Antibody mutations against the DNA-entry nuclease

A tyrosine on a helix, with acidic residues on either side of it in the sequence, marks this site on the DNA-entry nuclease from Bacillales. The binder is an antibody Fv. All structures and binding effects described here are computed predictions, not measurements.

Target, possibly one domain of the protein: MSLIDGSVKYDDQGRMKYHPKYHTRHGKRFTEDELIYLCKFWEIDNIRDLSLGLGKTEMTLASRITNLKKSGKYEVYKAMELSD

Starting antibody: VH: QVQLVESGGGVVQPGRSLRLSCASSGFNVRDYYMHWVRQPPGKGLEWVAFIRGIADFKYYSDSVKGRFTISRDNSKNTVYLQMNSLRAEDTALYYCARDMERRRTSFAIAYWGQGTLVTVSS VL: EIVLTQSPSSLSASVQDRVTITCRASQVIDNYLAWFQQKPGKAPKLLIYAASKLQSGVPSRFRGSGSGTDFTLTISSLQPEDFATYYCQQYYSYALTFGGGTKVDIK

Here is the predicted structure of the unmutated complex.
């Protein structure tokens, strides 16, 4: 989704910059459920929707995914179930 | 299998409040865009709000922003619409709805409840 | 806000007619457009998503086309059960919007 509201700023690559209304989890450590959510939907959601659903910037998610793939944890979290 | 059942509609005076509920089954409300869509009697469809994601990303139409609050209780698999400062133009059948499936390009609203009628009149 | 303008607002047609309904967006929305059918007293039913993809269980006489700003729903041979109101809906923006509707009546 391209449009949200006029207070939102974008970087040179078109990624949504940090916005306190939309990135409510910015600067907080990922919980286990957030890592499961991220990994389950990384290849399903577009990155903006996933970013807004987690409350973390698009850049934070991309960086975290890269590190999870390097450590071998991406597939582990992707296979887990969210707690309810 | 997917089921959405709205409740909480009724007749209220302008300025009053009402809370709608959408009891859902067959899927987890956390995993989808959950919507409220309204239809005034004899008129067209108007999207009202959605909620999505583990961090409760919410978005509202300009017509209800500041007056309505969408929320959910994942343990009850239920979505709510708190409607404050009700006006005559809020009179409508209110549908709860879910998007089609979770895909990068998919936001089409495929599953709808039966609706619950809200009438705002003096 | 992305405004969707449907044409015509209403039409009359006979069984087996070819019916064409248009939806024009106020800005480019790529293929993020859906079509709904609604009969009196019923919830809307999704017919078409992604401008041209047929929803499961929808008869093949329904066809969606277009991209960008101009979209068309075509019913190739109108059946008695197709007399209804049809809405387009864009999901390009998070501020979702519907068209004003097109009522299809028996002639």
């Amino acid at each position: 989704m391209s449009l949200i509201d006029g207070s939102v700023k974008y970087d040179d690559q078109g990624r949504m910059k940090y916005h306190p209304k939309y990135h409510t989890r910015h600067g907080k450590r990922f919980t286990e459920d957030e890592l499961i959510y991220l990994c389950k939907f990384w290849e399903i959601d577009n990155i903006r929707d996933l970013s807004l659903g987690l409350g973390k910037t698009e850049m934070t998610l991309a960086s975290r995914i890269t590190n999870l793939k390097k450590s071998g944890k991406y597939e582990v979290y992707k296979a887990m179930e969210l707690s309810d | 299998q997917v089921q959405l059942v709205e409740s909480g509609g009724g007749v209220v005076q302008p300025g009053r409040s009402l809370r709608l509920s959408c009891a859902s089954s067959g899927f987890n409300v956390r995993d989808y865009y959950m919507h409220w869509v309204r239809q005034p009697p004899g008129k067209g469809l108007e999207w009202v709000a959605f909620i999505r994601g583990i961090a409760d990303f919410k978005y509202y139409s300009d017509s209800v922003k500041g007056r309505f609050t969408i929320s959910r209780d994942n343990s009850k698999n239920t979505v709510y619409l708190q409607m404050n400062s009700l006006r005559a133009e809020d009179t409508a059948l209110y549908y709860c709805a879910r998007d089609m499936e979770r895909r990068r390009t998919s936001f089409a609203i495929a599953y709808w409840g039966q609706g619950t009628l809200v009438t705002v009149s003096s | 806000e992305i405004v969707l303008t449907q044409s015509p607002s209403s039409l009359s047609a006979s069984v087996q007619d070819r019916v064409t309904i248009t939806c024009r967006a106020s800005q480019v929305i790529d293929n993020y457009l859906a079509w709904f059918q609604q009969k009196p007293g019923k919830a809307p039913k999704l017919l078409i998503y992604a401008a041209s993809k047929l929803q499961s269980g929808v008869p093949s006489r329904f066809r969606g086309s277009g991209s960008g700003t101009d979209f068309t729903l075509t019913i190739s041979s109108l059946q008695p059960e197709d007399f209804a109101t049809y809405y387009c809906q864009q999901y390009y923006s998070y501020a979702l919007t519907f068209g004003g509707g097109t009522k299809v009546d028996i002639k």

That tyrosine is the target's Tyr37. Numbering runs sequentially along each chain, not by an antibody scheme. Each variant is built on and compared with the parent, the best design so far.

How does heavy-chain Gly53→Ile/Ile54→Asn fare? In CDR-H2, Gly53 grazes the target's Tyr37 and Gly53, while Ile54 rests against the target's Asp33, Glu34, Tyr37 and Leu54 and makes a backbone hydrogen bond to its Gly53.

Result: The variant comes out far behind in the prediction, with no reliable binding position. This close-fitting loop may lack room for isoleucine, or may miss the nonpolar side chain at 54.

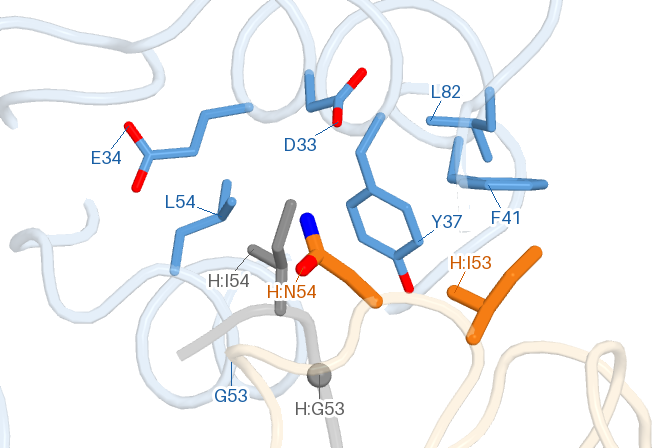
Heavy-chain Gly53→Ile/Ile54→Asn near the target's Tyr37, Gly53 and Leu54, with old side chains gray, new ones orange and target residues blue. In every panel, a dashed line is a polar contact in that particular model; some don't hold up in repeat predictions, and the text doesn't count them.

What follows from heavy-chain Asp31→Leu/Ala55→Thr/Phe57→Trp with light-chain Tyr92→Gly? Asp31 brushes the target's Phe41 and Leu82, and Tyr92 its N-terminus. Ala55 bonds to the target's Gly53 backbone and touches its Leu54; Phe57 lies against its Ile4, Tyr22 and Leu52.

Result: The prediction puts it far behind and cannot place it dependably. Larger side chains at 55 and 57 could crowd CDR-H2, but no single mutation can be blamed.

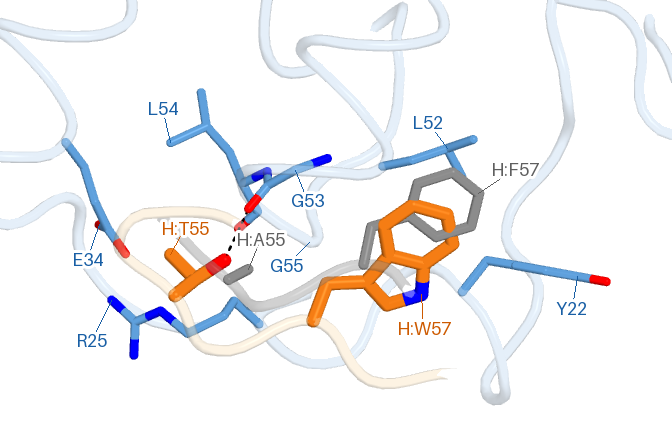
Heavy-chain Ala55→Thr/Phe57→Trp beside the target's Tyr22, Leu52, Gly53 and Leu54.

Where does heavy-chain Asp31→Tyr/Arg103→Gln land? Asp31, in CDR-H1, only skims the target's Phe41 and Leu82, and Arg103, in CDR-H3, its Ile44.

Result: It comes out level in the prediction. Tyr31 settles against the target's Phe41 and Leu82 and hydrogen-bonds to Glu81 and the Leu82 backbone, while Gln103 stays peripheral. Heavy-chain Arg102 loses its packing against the target's Tyr37, perhaps offsetting the gains.

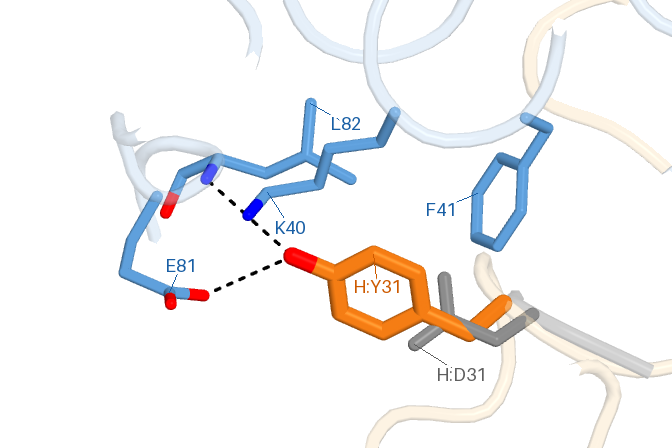
Heavy-chain Asp31→Tyr with the target's Phe41, Glu81 and Leu82.

What about heavy-chain Tyr33→Arg/Gly53→Ala with light-chain Ser93→Ala? Tyr33 hydrogen-bonds to the target's Asp49, heavy-chain Gly53 lightly meets the target's Tyr37 and Gly53, and Ser93 grazes its Leu3.

Result: This one falls far behind in the prediction, without a trustworthy pose. Both variants replacing heavy-chain Gly53 fare badly, suggesting a need for glycine's small size or flexibility, though Arg33 could also be responsible.

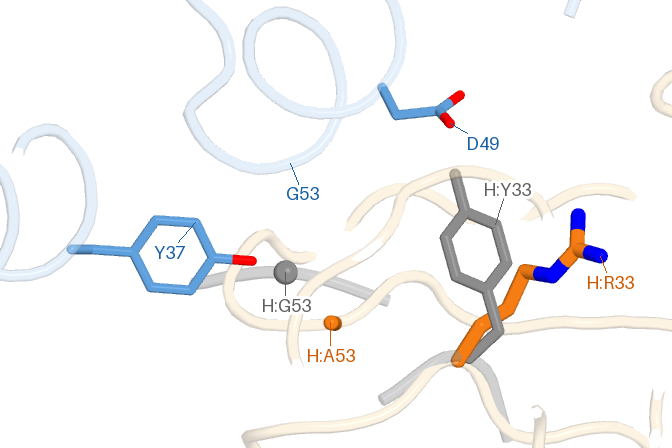
Heavy-chain Tyr33→Arg/Gly53→Ala, laid onto the parent's pose, near the target's Tyr37, Asp49 and Gly53.

How does heavy-chain Asp31→Tyr/Arg52→Tyr/Ser106→Asn/Phe107→Tyr compare? Arg52 forms salt bridges with the target's Asp45 and Asp49. Asp31 brushes the target's Phe41 and Leu82, Phe107 brushes its Asp49, and Ser106 has no lasting contact.

Result: The variant comes out ahead in the prediction and becomes the parent. Tyr52 hydrogen-bonds to the target's Tyr37 and Asp45 and covers its Asp49 and Gly53. Tyr107 reaches the target's Asn46 backbone and Asp49, and Tyr31 meets its Tyr37, Leu82 and Ser83 backbone; Asn106 stays clear. Tyrosines offer both a broad face and a hydrogen-bond donor, which may outweigh the lost salt bridges, although no mutation is isolated.

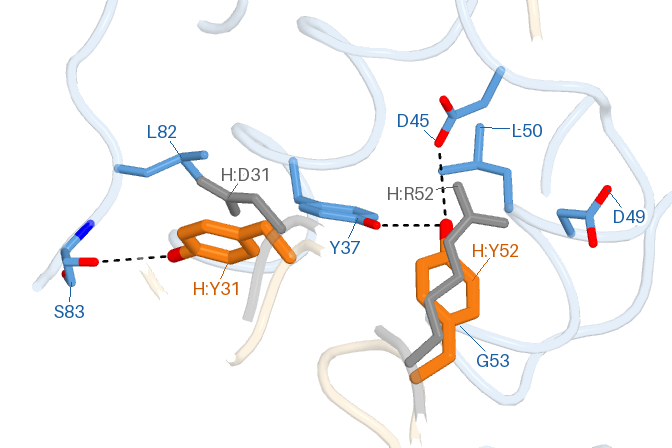
Heavy-chain Arg52→Tyr/Asp31→Tyr among the target's Tyr37, Asp45, Asp49, Leu82 and Ser83.

What does light-chain Tyr92→Trp/Tyr94→Glu do? In CDR-L3, Tyr92 touches the target's Ser2 and bonds to its backbone. Tyr94 lies across the target's Met1, Ser2, Ile4 and Leu52 and hydrogen-bonds to its Asp49.

Result: In the prediction it trails far behind. Trp92 keeps the old contacts, but Glu94 retains only the target's Met1 and Ile4. Losing the ring and putting a negative charge near the target's Asp49 is the likelier cause.

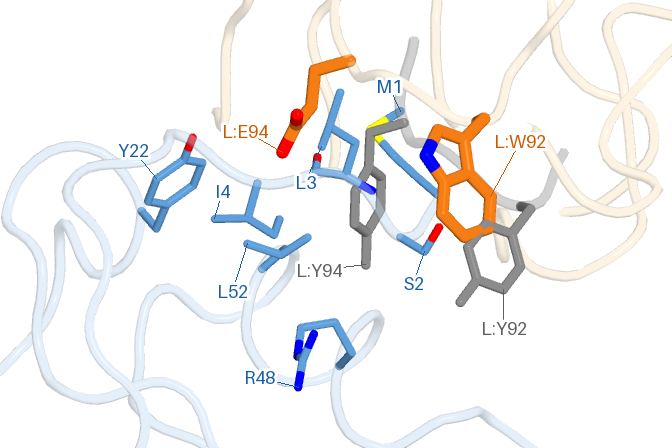
Light-chain Tyr92→Trp/Tyr94→Glu beside the target's Met1, Ser2, Ile4 and Leu52.

How do the mutations heavy-chain Phe57→Arg/Arg104→Tyr turn out? Phe57 sits against the target's Ile4, Tyr22 and Leu52, whereas Arg104 just reaches its Ile44.

Result: They come out far behind in the prediction, and the antibody's placement is uncertain. Arginine probably suits that nonpolar patch poorly. With tryptophan also appearing in a variant far behind, position 57 may need both phenylalanine's size and its chemistry.

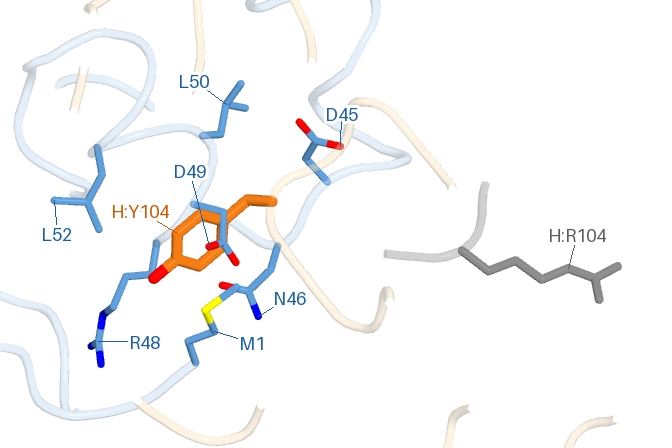
Heavy-chain Arg104→Tyr, laid onto the parent's pose, with the target's Asp45, Asn46, Arg48 and Asp49.

What is the effect of heavy-chain Asn28→Ser/Tyr33→Phe? Asn28 skims the target's Ser83 and Asp84, while Tyr33 touches its Met1 and hydrogen-bonds to its Asp49.

Result: The pair moves ahead in the prediction and is carried forward. Ser28 only grazes the target's Asp84 and Phe33 its Met1, while heavy-chain Tyr107 gains contact with the target's Asp45. The hydroxyl at 33 appears dispensable, but the contacts do not readily explain the gain.

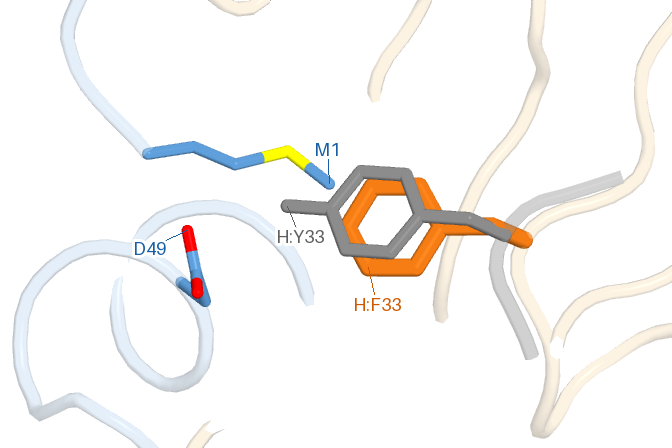
Heavy-chain Tyr33→Phe near the target's Met1 and Asp49.

What happens with heavy-chain Ser28→Asn/Arg30→Gly? Ser28 is at the edge of the target's Asp84, and Arg30 forms a salt bridge with its Asp33.

Result: It comes out behind in the prediction. Asn28 hydrogen-bonds to the target's Ser83 backbone, but Gly30 loses touch with the target. The missing charge pair, or a looser loop, probably accounts for the drop.

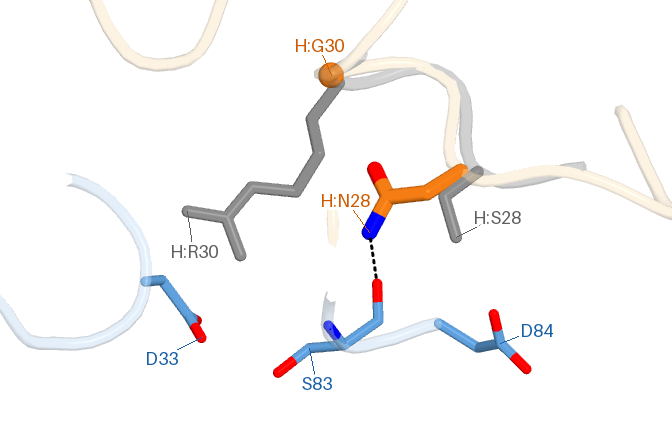
Heavy-chain Ser28→Asn/Arg30→Gly with the target's Asp33, Ser83 and Asp84.

How does heavy-chain Ile54→Leu/Arg103→Gln perform? Ile54 leans on the target's Glu34 and Tyr37 and bonds to its Gly53 backbone; Arg103 brushes its Ile44.

Result: The prediction has it about even with the parent. Heavy-chain Leu54 preserves those contacts and adds the target's Leu54, and Gln103 remains marginal. A similar nonpolar side chain seems to serve equally well at 54.

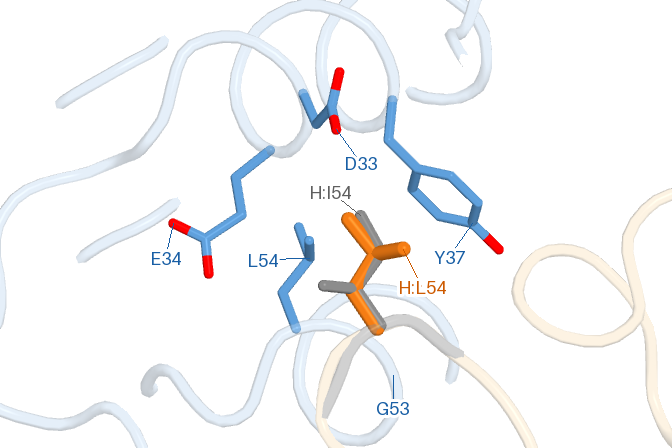
Heavy-chain Ile54→Leu against the target's Glu34, Tyr37, Gly53 and Leu54.

What comes of heavy-chain Ser28→Asn/Asp56→Ser with light-chain Tyr91→Asp? Ser28 grazes the target's Asp84, Tyr91 grazes its Met1, and Asp56 has no stable contact.

Result: This variant comes out ahead in the prediction, making it the parent. Asn28 bonds to the target's Ser83 backbone and rests on its Asp84, while Ser56 stays clear and Asp91 marginal. Heavy-chain Tyr31 and Thr105 gain hydrogen bonds to the target's Ser83 and Ile44 backbone, respectively. These bonds may help, though credit cannot be divided. Asn28's presence here points to the loss of Arg30 as the earlier problem.

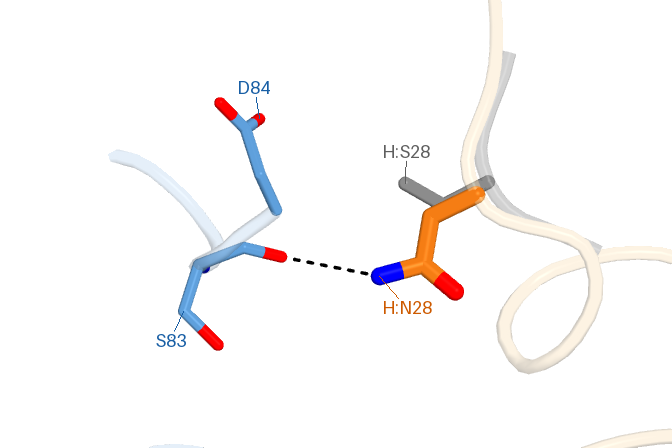
Heavy-chain Ser28→Asn beside the target's Ser83 and Asp84.

Where does heavy-chain Arg102→Leu/Arg104→Phe/Thr105→Arg with light-chain Tyr94→Trp end up? Arg102 hydrogen-bonds to the target's Tyr37, touches its Phe41 and pairs with its Asp45. Arg104 skims the target's Ile44, and Thr105 bonds to its Ile44 and Asn46 backbone. Tyr94 spans the target's N-terminus and Leu52 and hydrogen-bonds to its Asp49.

Result: It ends far behind in the prediction. Leu102 keeps only the target's Phe41 and Arg105 only its Ile44, while Phe104 is out of contact. Trp94 still lies against the target but no longer bonds to its Ser2 or Asp49. The combined loss of polar anchors is the probable reason.

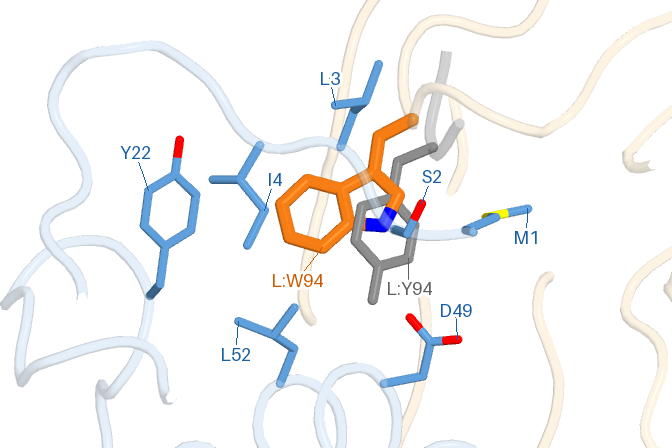
Light-chain Tyr94→Trp among the target's Met1, Ile4, Asp49 and Leu52.

How does heavy-chain Ile54→Leu fare alongside light-chain Tyr32→Asn? Ile54 contacts the target's Glu34, Tyr37 and Gly53 backbone, and Tyr32, in CDR-L1, has no persistent partner.

Result: It draws level in the prediction. Heavy-chain Leu54 again adds contact with the target's Leu54, and Asn32 stays off the interface. Both changes seem tolerated.

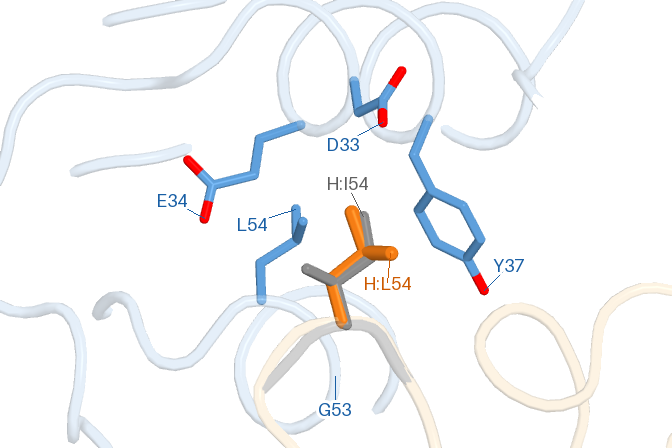
Heavy-chain Ile54→Leu near the target's Asp33, Glu34, Tyr37 and Leu54.

What about heavy-chain Tyr59→Arg/Arg103→Tyr/Thr105→Ser/Tyr107→Asn? Tyr59 touches the target's Leu3 and bonds to its Ile4 backbone, and Arg103 brushes its Ile44. Thr105 grips the target's Ile44 to Asn46, while Tyr107 covers its Met1, Asp45 and Asp49 and hydrogen-bonds to the last.

Result: The prediction leaves it behind the parent. Arg59 keeps only the backbone bond, and Ser105 and Asn107 lose steady contact. Tyr103 now lies against the target's Ile44 and Asp45, and heavy-chain Arg104 pairs with the target's Asp49, but these apparently cannot replace the lost grip.

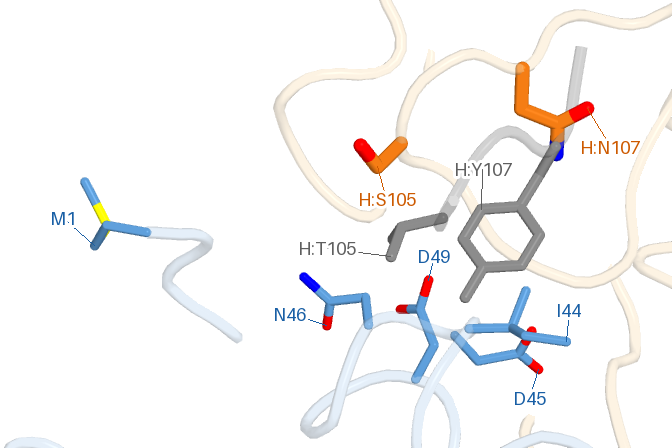
Heavy-chain Thr105→Ser/Tyr107→Asn with the target's Ile44, Asp45, Asn46 and Asp49.

What does heavy-chain Phe33→Met/Ile54→Leu with light-chain Ala95→Asp bring? Phe33 rests on the target's Met1, Ile54 meets its Glu34, Tyr37 and Gly53, and Ala95 makes no regular contact.

Result: It comes out behind in the prediction. Met33 and heavy-chain Leu54 keep the old contacts, and Asp95 makes none. Heavy-chain Asn28 and Tyr31 lose hydrogen bonds to the target's Ser83, and heavy-chain Tyr52 switches its bond from the target's Tyr37 to Asp45. Since leucine at 54 appears in level variants, Met33 or Asp95 is the likelier cause.

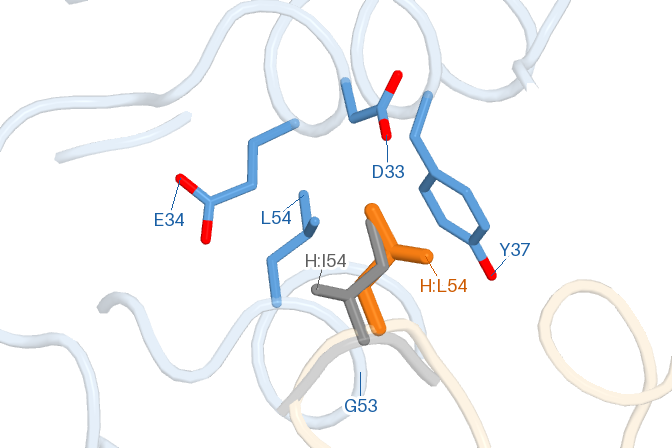
Heavy-chain Ile54→Leu beside the target's Glu34, Tyr37 and Leu54.

The best design overall carries heavy-chain Asp31→Tyr/Tyr33→Phe/Arg52→Tyr/Asp56→Ser/Ser106→Asn/Phe107→Tyr and light-chain Tyr91→Asp, with heavy-chain Asn28 restored. It comes out far ahead of the start in the prediction, with a confidently modelled interface.

Final antibody: VH: QVQLVESGGGVVQPGRSLRLSCASSGFNVRYYFMHWVRQPPGKGLEWVAFIYGIASFKYYSDSVKGRFTISRDNSKNTVYLQMNSLRAEDTALYYCARDMERRRTNYAIAYWGQGTLVTVSS VL: EIVLTQSPSSLSASVQDRVTITCRASQVIDNYLAWFQQKPGKAPKLLIYAASKLQSGVPSRFRGSGSGTDFTLTISSLQPEDFATYYCQQDYSYALTFGGGTKVDIK

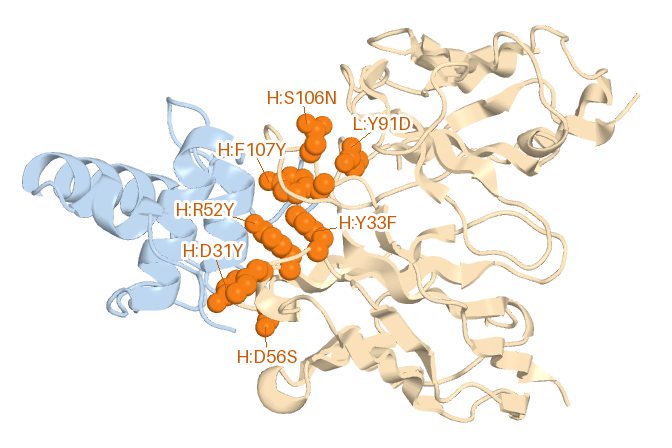
The whole final complex, with the target pale blue, the binder pale orange and side chains that differ from the start as orange spheres.

The predictions favor tyrosines around the target's Tyr37 and Asp49, at heavy-chain 31, 52 and 107 and light-chain 94, combining surface contact with hydrogen bonds. They favor arginines at heavy-chain 30 and 102 for the target's Asp33 and Asp45, and heavy-chain Thr105 and Asn28 for backbone bonds to its loops and edges. Near the target's N-terminus they favor heavy-chain Phe33, Phe57 and Tyr59. The CDR-H2 tip does best with heavy-chain Gly53, isoleucine or leucine at 54, and Ala55.

Though every variant combines mutations, the predictions weigh against enlarging heavy-chain 53 or 55, placing charge at heavy-chain 57 or light-chain 94, substituting tryptophan at either, and stripping the polar anchors from CDR-H3.